# Reshaping a minibinder for a YbjQ family protein

The target is a YbjQ family protein from Roseobacteraceae.

Target sequence: MREIFKEEDILATCSRCKQSHFGMLQLKAGLCADCRKKIEVEENERKVKKATLSNRSEIEKLILTTESGSNFSIDKRLGIVSAECAFGMNIFKDLFSGVRDVVGGRSSAVQSVLRDSRKIVLDELRDEAFELGADAVVAIDFEYVDLSNSGNMILLVANGTAVTLKN

Starting binder: GRRRPVEFAERQLNPSTRQLLARADGRLYGLLIHRPRGRIYALEGDADGPILRARSLSPPLDDEELERQAARYIEAFLAFVEALAQ

Structure prediction before any mutation:
């Protein structure tokens, strides 16, 4: 109900959204307040997205290798980085499903889980090393720890030395 | 207003390794207390998947300190599981 404002309604059109707004004082440079806010948000989102994409490109360039650090011209050793994940085939099903699965994992299924697990820990090593300002993680080592004494649940541990490299 | 379904399990995987797991909303959460390495891990992953991400919550601890820290993390995890059920 806007009866008391009809006499004071001076409608002006926003150049972006083409909607009418109350009074010419609500427009700046031909734009309403809502459109000014939307443009500002859109510009901020583009800046954040560009910075995020740049960080991902820099992270992906970070060298991960099992090679000894002695094969590199190391500037600084920033510290040890570690990443872990746990995987298991039948134990999780038995724990929550209530039905024991007597079928062991097939060779291709086990290999797929191992590959995915190594990818996960390597990605985490890369992220941790990037936060330290590293150029590389050298001397990466994988350790498989049997958590169940039957091979049904494994902790995969990856360790390495985060370093900066000389030009 | 009712409690949400949350499944909880605790087990001794072997004499030196204790695991707590909770399942809610398609996710798995857990603690892994591993005496041989002297570490406590937070676990998280998809309920349907065979892989849990693990994050070490401590540097390597001796047995006495590990027991003390494990008790603290178990209490925190049980509180988290109760919050999931709210």
């Amino acid at each position: 109900m806007r009866e008391i404002f009809k006499e004071e309604d001076i409608l002006a059109t926003c150049s972006r959204c083409k909607q009418s707004h109350f009074g010419m004082l609500q427009l700046k440079a031909g734009l309403c307040a809502d459109c000014r806010k939307k443009i500002e948000v859109e510009e901020n989102e583009r800046k954040v997205k560009k910075a995020t994409l740049s960080n991902r490109s820099e992270i992906e360039k970070l060298i991960l290798t099992t090679e000894s650090g002695s094969n590199f011209s190391i500037d600084k050793r920033l510290g040890i980085v570690s990443a872990e994940c746990a995987f298991g085939m039948n134990i999780f099903k038995d724990l929550f499903s209530g039905v024991r699965d007597v079928v062991g994992g097939r060779s291709s299924a086990v290999q797929s889980v191992l590959r995915d697990s190594r990818k996960i820990v390597l990605d985490e090593l890369r992220d941790e090393a990037f936060e330290l300002g590293a150029d590389a993680v050298v001397a990466i080592d994988f350790e498989y720890v049997d958590l169940s004494n039957s091979g049904n649940m494994i902790l995969l541990v990856a360790n390495g030395t985060a370093v900066t490299l000389k030009n | 207003g009712r409690r949400r379904p949350v499944e909880f399990a605790e087990r001794q995987l072997n004499p030196s390794t204790r695991q707590l797991l909770a399942r809610a909303d398609g996710r798995l959460y857990g603690l892994l207390i591993h005496r041989p390495r002297g570490r406590i891990y937070a676990l998280e992953g998809d309920a349907d998947g065979p892989i849990l991400r693990a994050r070490s919550l401590s540097p390597p601890l001796d047995d006495e300190e590990l027991e003390r820290q494990a008790a603290r993390y178990i209490e925190a995890f049980l509180a988290f599981v109760e919050a999931l059920a709210q």

All structures and binding changes here are computed predictions, not laboratory measurements.

## Gln19Leu and Leu43Phe

Do Gln19Leu and Leu43Phe reduce the binder's affinity for the target?

Result: No, predicted affinity increases. Binder Leu19 rests on target Met153 as glutamine did, but offers a greasier surface. Binder Phe43 packs against target Ala86, which leucine only grazed. Either could help, and both enter the parent sequence, the best design so far.

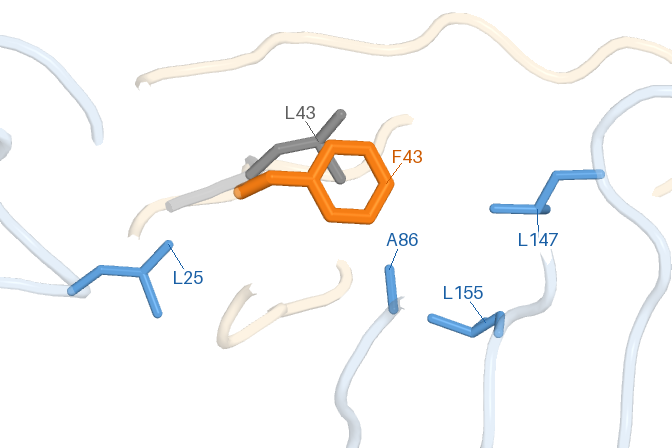
Leu43Phe near target Leu25, Ala86, Leu147 and Leu155, with the old side chain gray (overlaid on the new pose), the new orange and the target blue. Here and below, any dashes link polar atoms that lie close in one sampled model; the discussion ignores those that don't recur across predictions.

## Arg23Ala and Leu52Ala

How would binding shift with Arg23Ala and Leu52Ala?

Result: It is predicted to weaken, so the parent sequence stays. The alanines still touch target Phe96 and Phe92, respectively, and binder residue 52 keeps its backbone hydrogen bond to target Ala86. Binder Leu19 loses target Met153, but the cause of the decline is unclear.

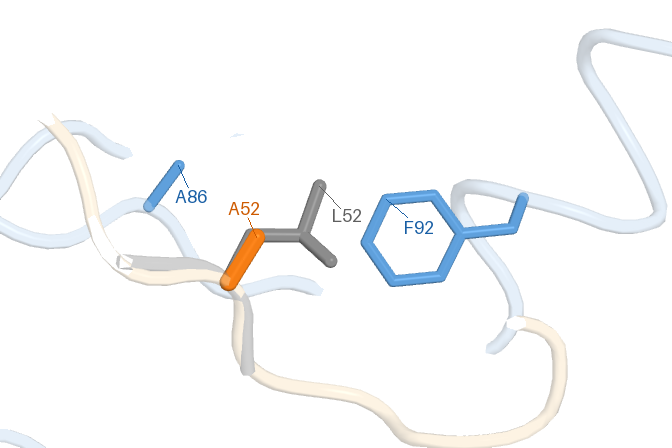
Leu52Ala beside target Ala86 and Phe92.

## Leu31Tyr and Leu52Ala

How does the Leu31Tyr, Leu52Ala mutant stack up against the parent sequence?

Result: Behind it in predicted binding, so neither is kept. Binder Tyr31 reaches target Phe22, but binder Tyr29, Ala42 and Glu44 lose that ring, perhaps offsetting the gain. Binder Ala52 retains leucine's partners.

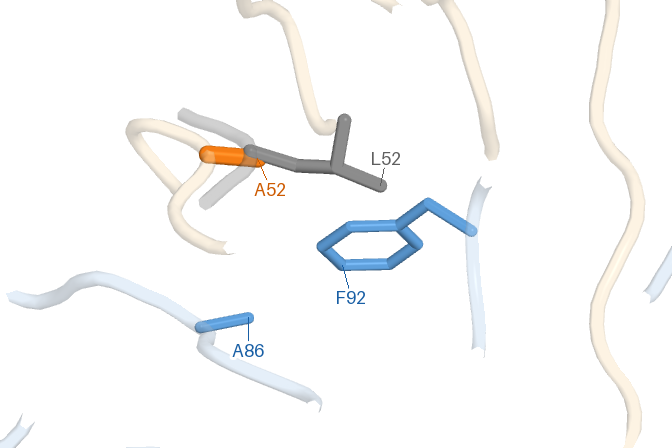
Leu52Ala with target Ala86 and Phe92.

## Ala54Lys and Ser58Thr

Good or bad for binding: Ala54Lys with Ser58Thr?

Result: Very bad, the prediction says, and both are dropped. No reliable pose emerges. Binder Ala54 sat against target Glu84 and Cys85, hydrogen bonding to the Glu84 backbone, and lysine may be too long there. Binder Ser58 only brushed target Ile4.

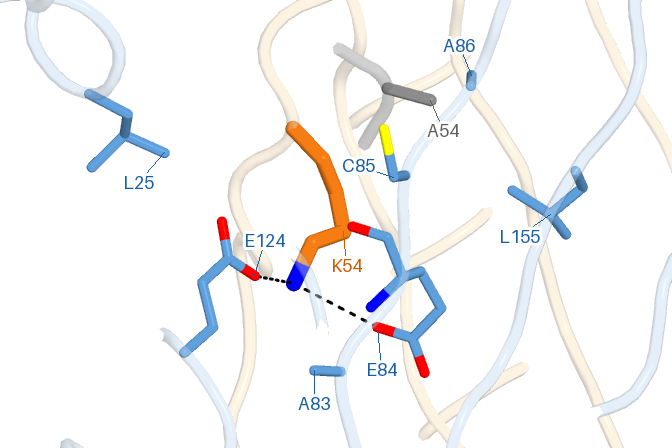
Ala54Lys among target Glu84, Cys85, Ala86 and their neighbors.

## Leu21Met, Leu31Tyr and Gly49Ser

Would Leu21Met, Leu31Tyr and Gly49Ser tighten or loosen the grip?

Result: Tighten it, in the model. Flexible binder Met21 adds target Phe92 to leucine's partners, Leu95 and Phe96. Binder Tyr31 packs against target Ile10 and Phe22 and hydrogen bonds to the backbone of target Asp9, whereas leucine just grazed Ile10. Binder Ser49 skims target Arg100. All three join the parent sequence, their separate shares unknown.

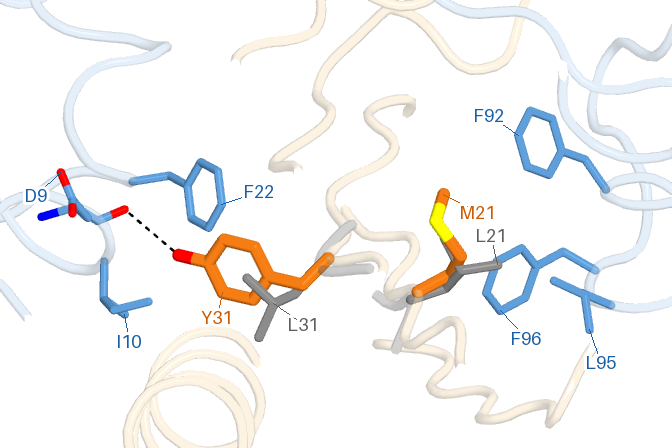
Leu21Met and Leu31Tyr with target Asp9, Ile10, Phe22, Phe92, Leu95 and Phe96.

## Asn14Ser and Leu52Ala

Do Asn14Ser and Leu52Ala reduce affinity?

Result: Yes, predicted affinity falls sharply, and the parent sequence stands. Binder Ser14 lacks asparagine's hydrogen bond to the target Ser148 backbone, and binder Thr17 and His34 lose theirs to target Leu147. Binder Ala52 keeps its contacts. Neither substitution can be singled out.

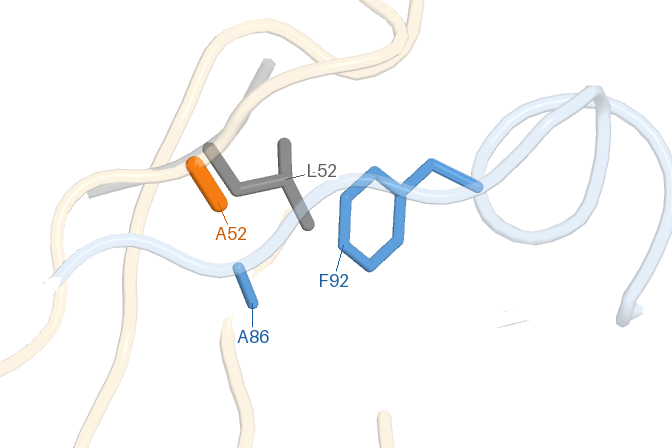
Leu52Ala next to target Ala86 and Phe92.

## Asn14Ser and Phe43Leu

How would binding shift with Asn14Ser and Phe43Leu?

Result: It would probably strengthen, and both are carried forward. Binder Ser14 again forfeits the hydrogen bond, which therefore looks dispensable. Restored binder Leu43 only grazes target Leu25 and Met153, where phenylalanine pressed against Ala86 and Met153. Meanwhile binder Leu13, Leu19 and Tyr41 gain target Leu147, Met153 and Glu84, respectively, so smaller residues may let their neighbors settle.

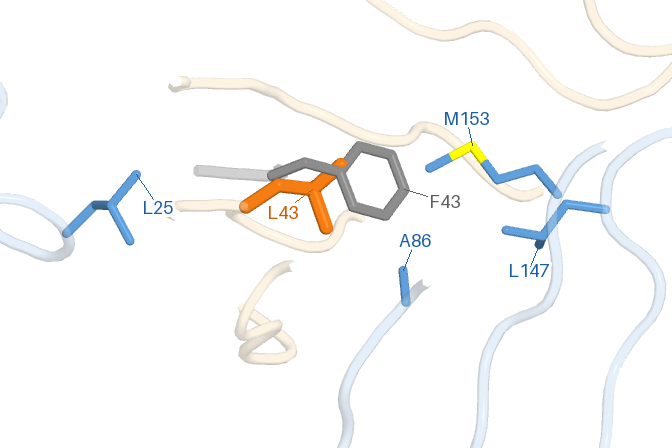
Phe43Leu among target Leu25, Ala86, Leu147 and Met153.

## Met21Leu and Arg23Ala

How does the Met21Leu, Arg23Ala mutant compare with the parent sequence?

Result: Roughly level in predicted binding, so nothing changes. Binder Leu21 trades target Leu95 for Phe92 while keeping Phe96. Binder Ala23 still touches target Phe96, suggesting that arginine's charge matters little here.

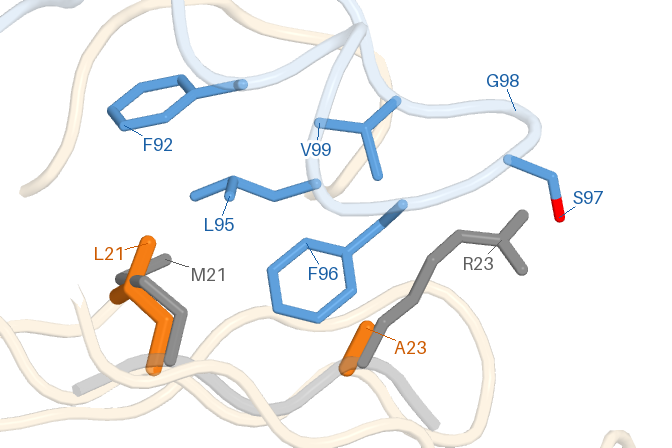
Met21Leu and Arg23Ala near target Phe92, Leu95, Phe96 and Val99.

## Glu7Arg, Ala9Ile and Ala54Gly

Good or bad for binding: Glu7Arg, Ala9Ile and Ala54Gly?

Result: Bad, by prediction, and none is kept. Binder Arg7 and Ile9 both retain target Phe96, and Ile9 also keeps target Leu95. Binder Gly54 preserves the backbone hydrogen bond but stops packing against target Glu84 and Cys85. Losing alanine's methyl group may leave a gap and loosen the strand.

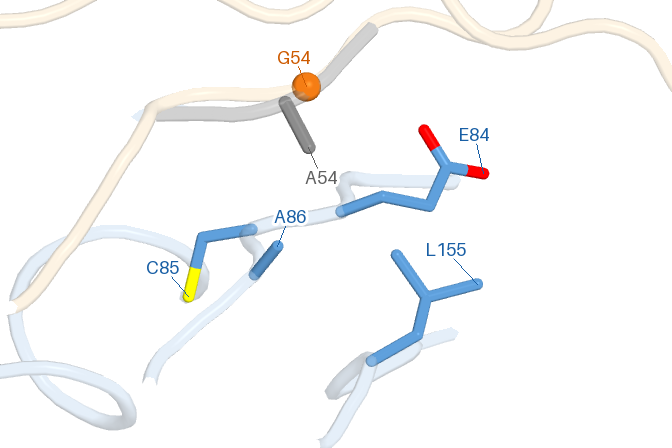
Ala54Gly beside target Glu84, Cys85, Ala86 and Leu155.

## Met21Leu and Leu52Ala

Would Met21Leu and Leu52Ala tighten or loosen the grip?

Result: Neither, the model suggests, so the parent sequence remains. Both positions keep their partners, though the pose shifts and binder Leu28 gains target Phe92. That may compensate for the smaller Ala52, whose effect seems to depend on context.

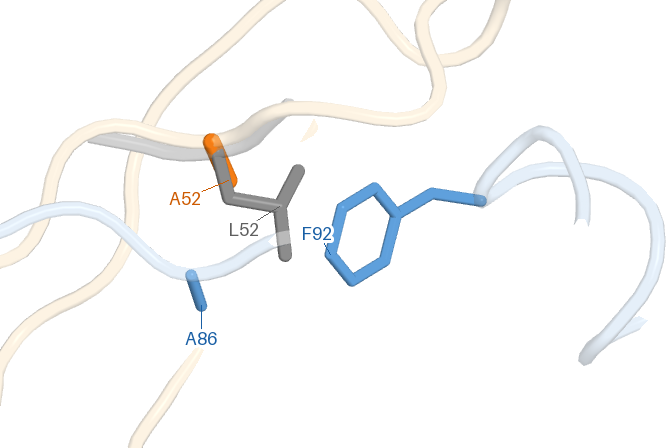
Leu52Ala facing target Ala86 and Phe92.

## Gly1Ser and Arg23Ala

Do Gly1Ser and Arg23Ala reduce affinity?

Result: No, predicted affinity holds steady, and neither is adopted. Binder residue 1 makes no lasting target contact in either form, and alanine again seems sufficient against target Phe96.

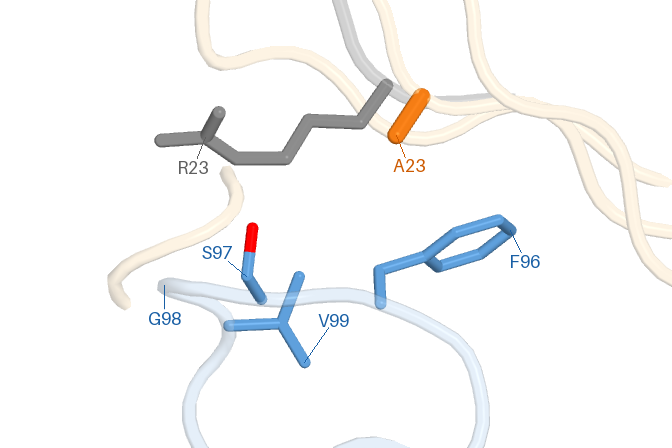
Arg23Ala beside target Phe96, Ser97, Gly98 and Val99.

## Ser49Asp, Ile51Met and Phe80Leu

How would binding shift with Ser49Asp, Ile51Met and Phe80Leu?

Result: It would likely weaken greatly, so all are discarded. Binder Met51 gains target Phe87 but loses Cys85 and Val113, perhaps fitting less snugly than branched isoleucine. Binder Leu80 gives up phenylalanine's packing against target Leu11 and Phe22. Binder Asp49, despite its opposite charge, still only skims target Arg100.

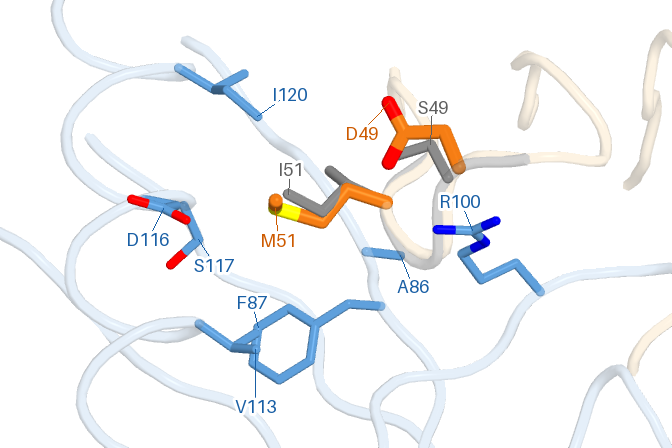
Ile51Met and Ser49Asp near target Phe87, Arg100, Val113, Asp116, Ser117 and Ile120.

## Ser49Pro, Leu52Phe and Arg55His

How does the Ser49Pro, Leu52Phe, Arg55His mutant stack up?

Result: Far behind the parent sequence in predicted binding, so it is dropped. Binder Phe52 adds packing against target Ala86 and Met153, while binder Pro49 and His55 lose faint contacts. The pose shifts, and binder Ala47 loses its backbone hydrogen bond to target Arg100. A bulky ring or a stiffened loop could be responsible.

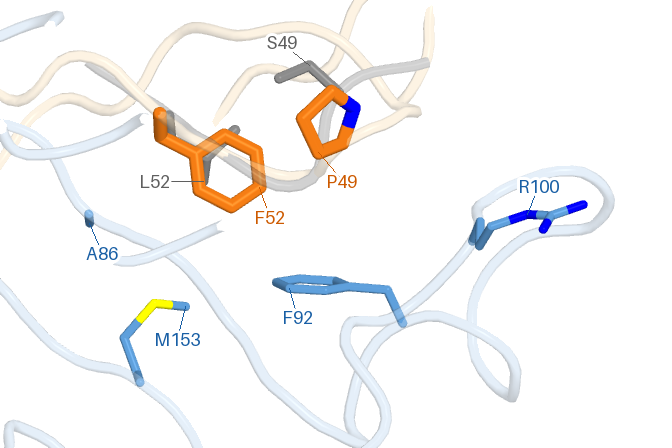
Leu52Phe and Ser49Pro with target Ala86, Phe92, Arg100 and Met153.

## Leu43Glu and Pro50Gly

Good or bad for binding: Leu43Glu with Pro50Gly?

Result: Predicted to be very bad, with no dependable pose, and neither is kept. Binder Glu43 brings charge to a spot near greasy target Leu25 and Met153. Binder Pro50 nestled against target Arg100, Asp101 and Val102, and glycine removes both its ring and its rigidity. Either change could hurt.

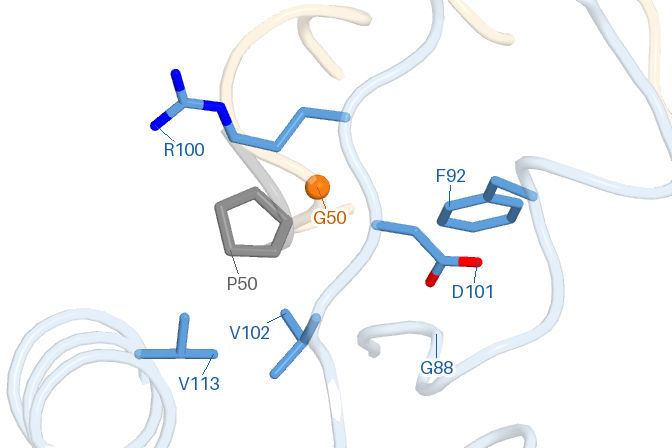
Pro50Gly near target Gly88, Arg100, Asp101 and Val102.

## Pro50Gln, Arg53Phe and Ala54Arg

Would Pro50Gln, Arg53Phe and Ala54Arg tighten or loosen the grip?

Result: Loosen it greatly, in the model, so the parent sequence holds. Binder Gln50 keeps the backbone hydrogen bond to target Gly88 but loses Arg100 and Asp101. Uncharged binder Phe53 cannot make arginine's salt bridge to target Glu124. Binder Arg54 loses its backbone hydrogen bond and hardly reaches target Glu84 and Cys85.

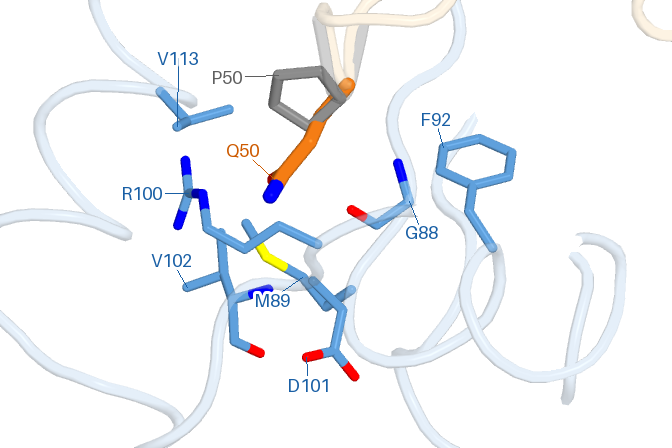
Pro50Gln near target Gly88, Arg100, Asp101 and Val102.

## Arg23Met, Pro50Arg and Ala54Lys

Do Arg23Met, Pro50Arg and Ala54Lys reduce affinity?

Result: Yes, predicted affinity drops steeply, and all are rejected. Without a trustworthy pose, new contacts cannot be read. Binder position 23, beside target Phe96, has tolerated alanine, so suspicion falls on the long, charged replacements for compact Pro50 and Ala54.

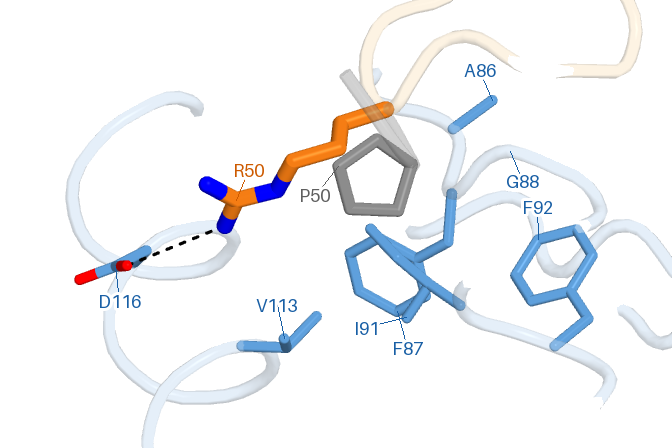
Pro50Arg near target Phe87, Gly88, Phe92 and Val113.

## Glu7Trp, Ala54Lys and Ala83Asn

How would binding shift with Glu7Trp, Ala54Lys and Ala83Asn?

Result: It would likely weaken drastically, and none is retained. Binder Glu7 lay against target Phe96, while binder Ala83 had no stable target contact. As in every mutant carrying Lys54, no convincing pose appears, which suggests crowding at the paired strands.

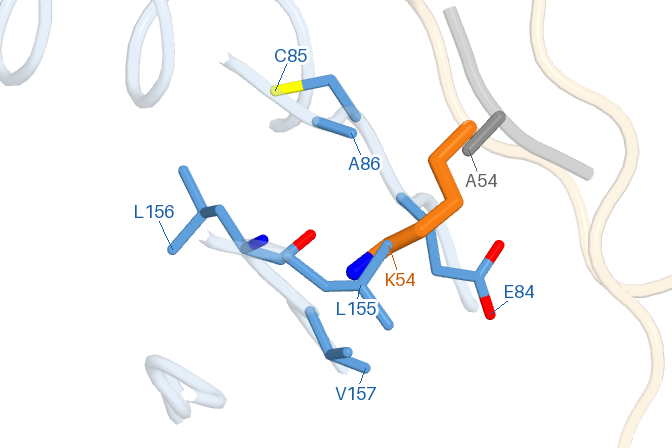
Ala54Lys, overlaid on the parent sequence's pose, near target Glu84, Cys85 and Leu155.

## Glu7Trp and Tyr41Phe

How does the Glu7Trp, Tyr41Phe mutant compare with the parent sequence?

Result: Behind it in predicted binding, so neither is kept. Binder Trp7 still meets target Phe96 but finds no new partner. Binder Phe41 keeps target Leu155 and loses Glu84, hinting that tyrosine's hydroxyl suits that acidic neighbor.

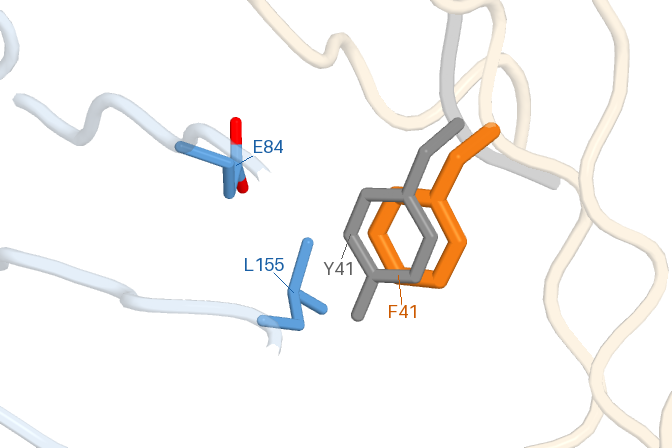
Tyr41Phe beside target Glu84 and Leu155.

## What this target wants

The best design carries Asn14Ser, Gln19Leu, Leu21Met, Leu31Tyr and Gly49Ser, and is predicted to bind far better than the starting binder.

Final binder: GRRRPVEFAERQLSPSTRLLMARADGRLYGYLIHRPRGRIYALEGDADSPILRARSLSPPLDDEELERQAARYIEAFLAFVEALAQ

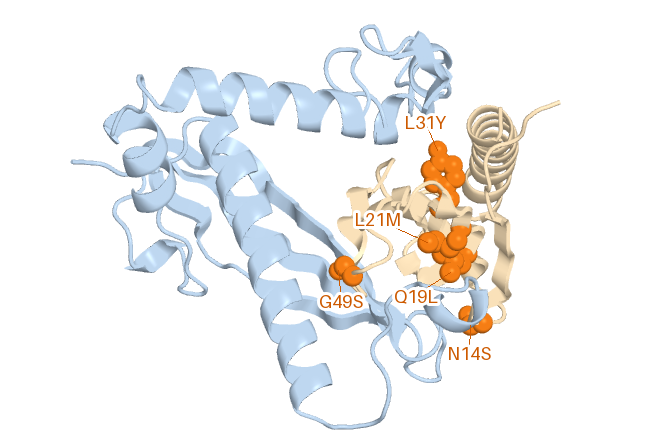
The final complex, with the target pale blue, the binder pale orange and side chains that differ from the start as orange spheres.

The predictions favor preserving binder residues 50 to 54, whose backbone pairs with target Gly88, Ala86 and Glu84. This stretch appears to want rigid proline at 50, branched isoleucine at 51 against the target helix bearing Val113 and Ile120, leucine at 52, arginine at 53 for target Glu124, and small alanine at 54.

Around it, they favor nonpolar side chains: binder Ala9 and methionine or leucine at 21 for target Leu95 and Phe96, and binder Leu13 and Leu19 for target Met153. Binder Tyr31 and Phe80 supply rings for target Phe22, binder Tyr41 spans target Glu84 and Leu155, and binder Arg37 pairs with target Glu143. Binder Ser14 and Leu43 do well together, while position 23 seems forgiving.

The changes to avoid are long, charged residues at binder position 54, replacing Pro50, and probably charge at 43 or extra bulk at 52. Each was tried alongside other substitutions, so these warnings remain inferences.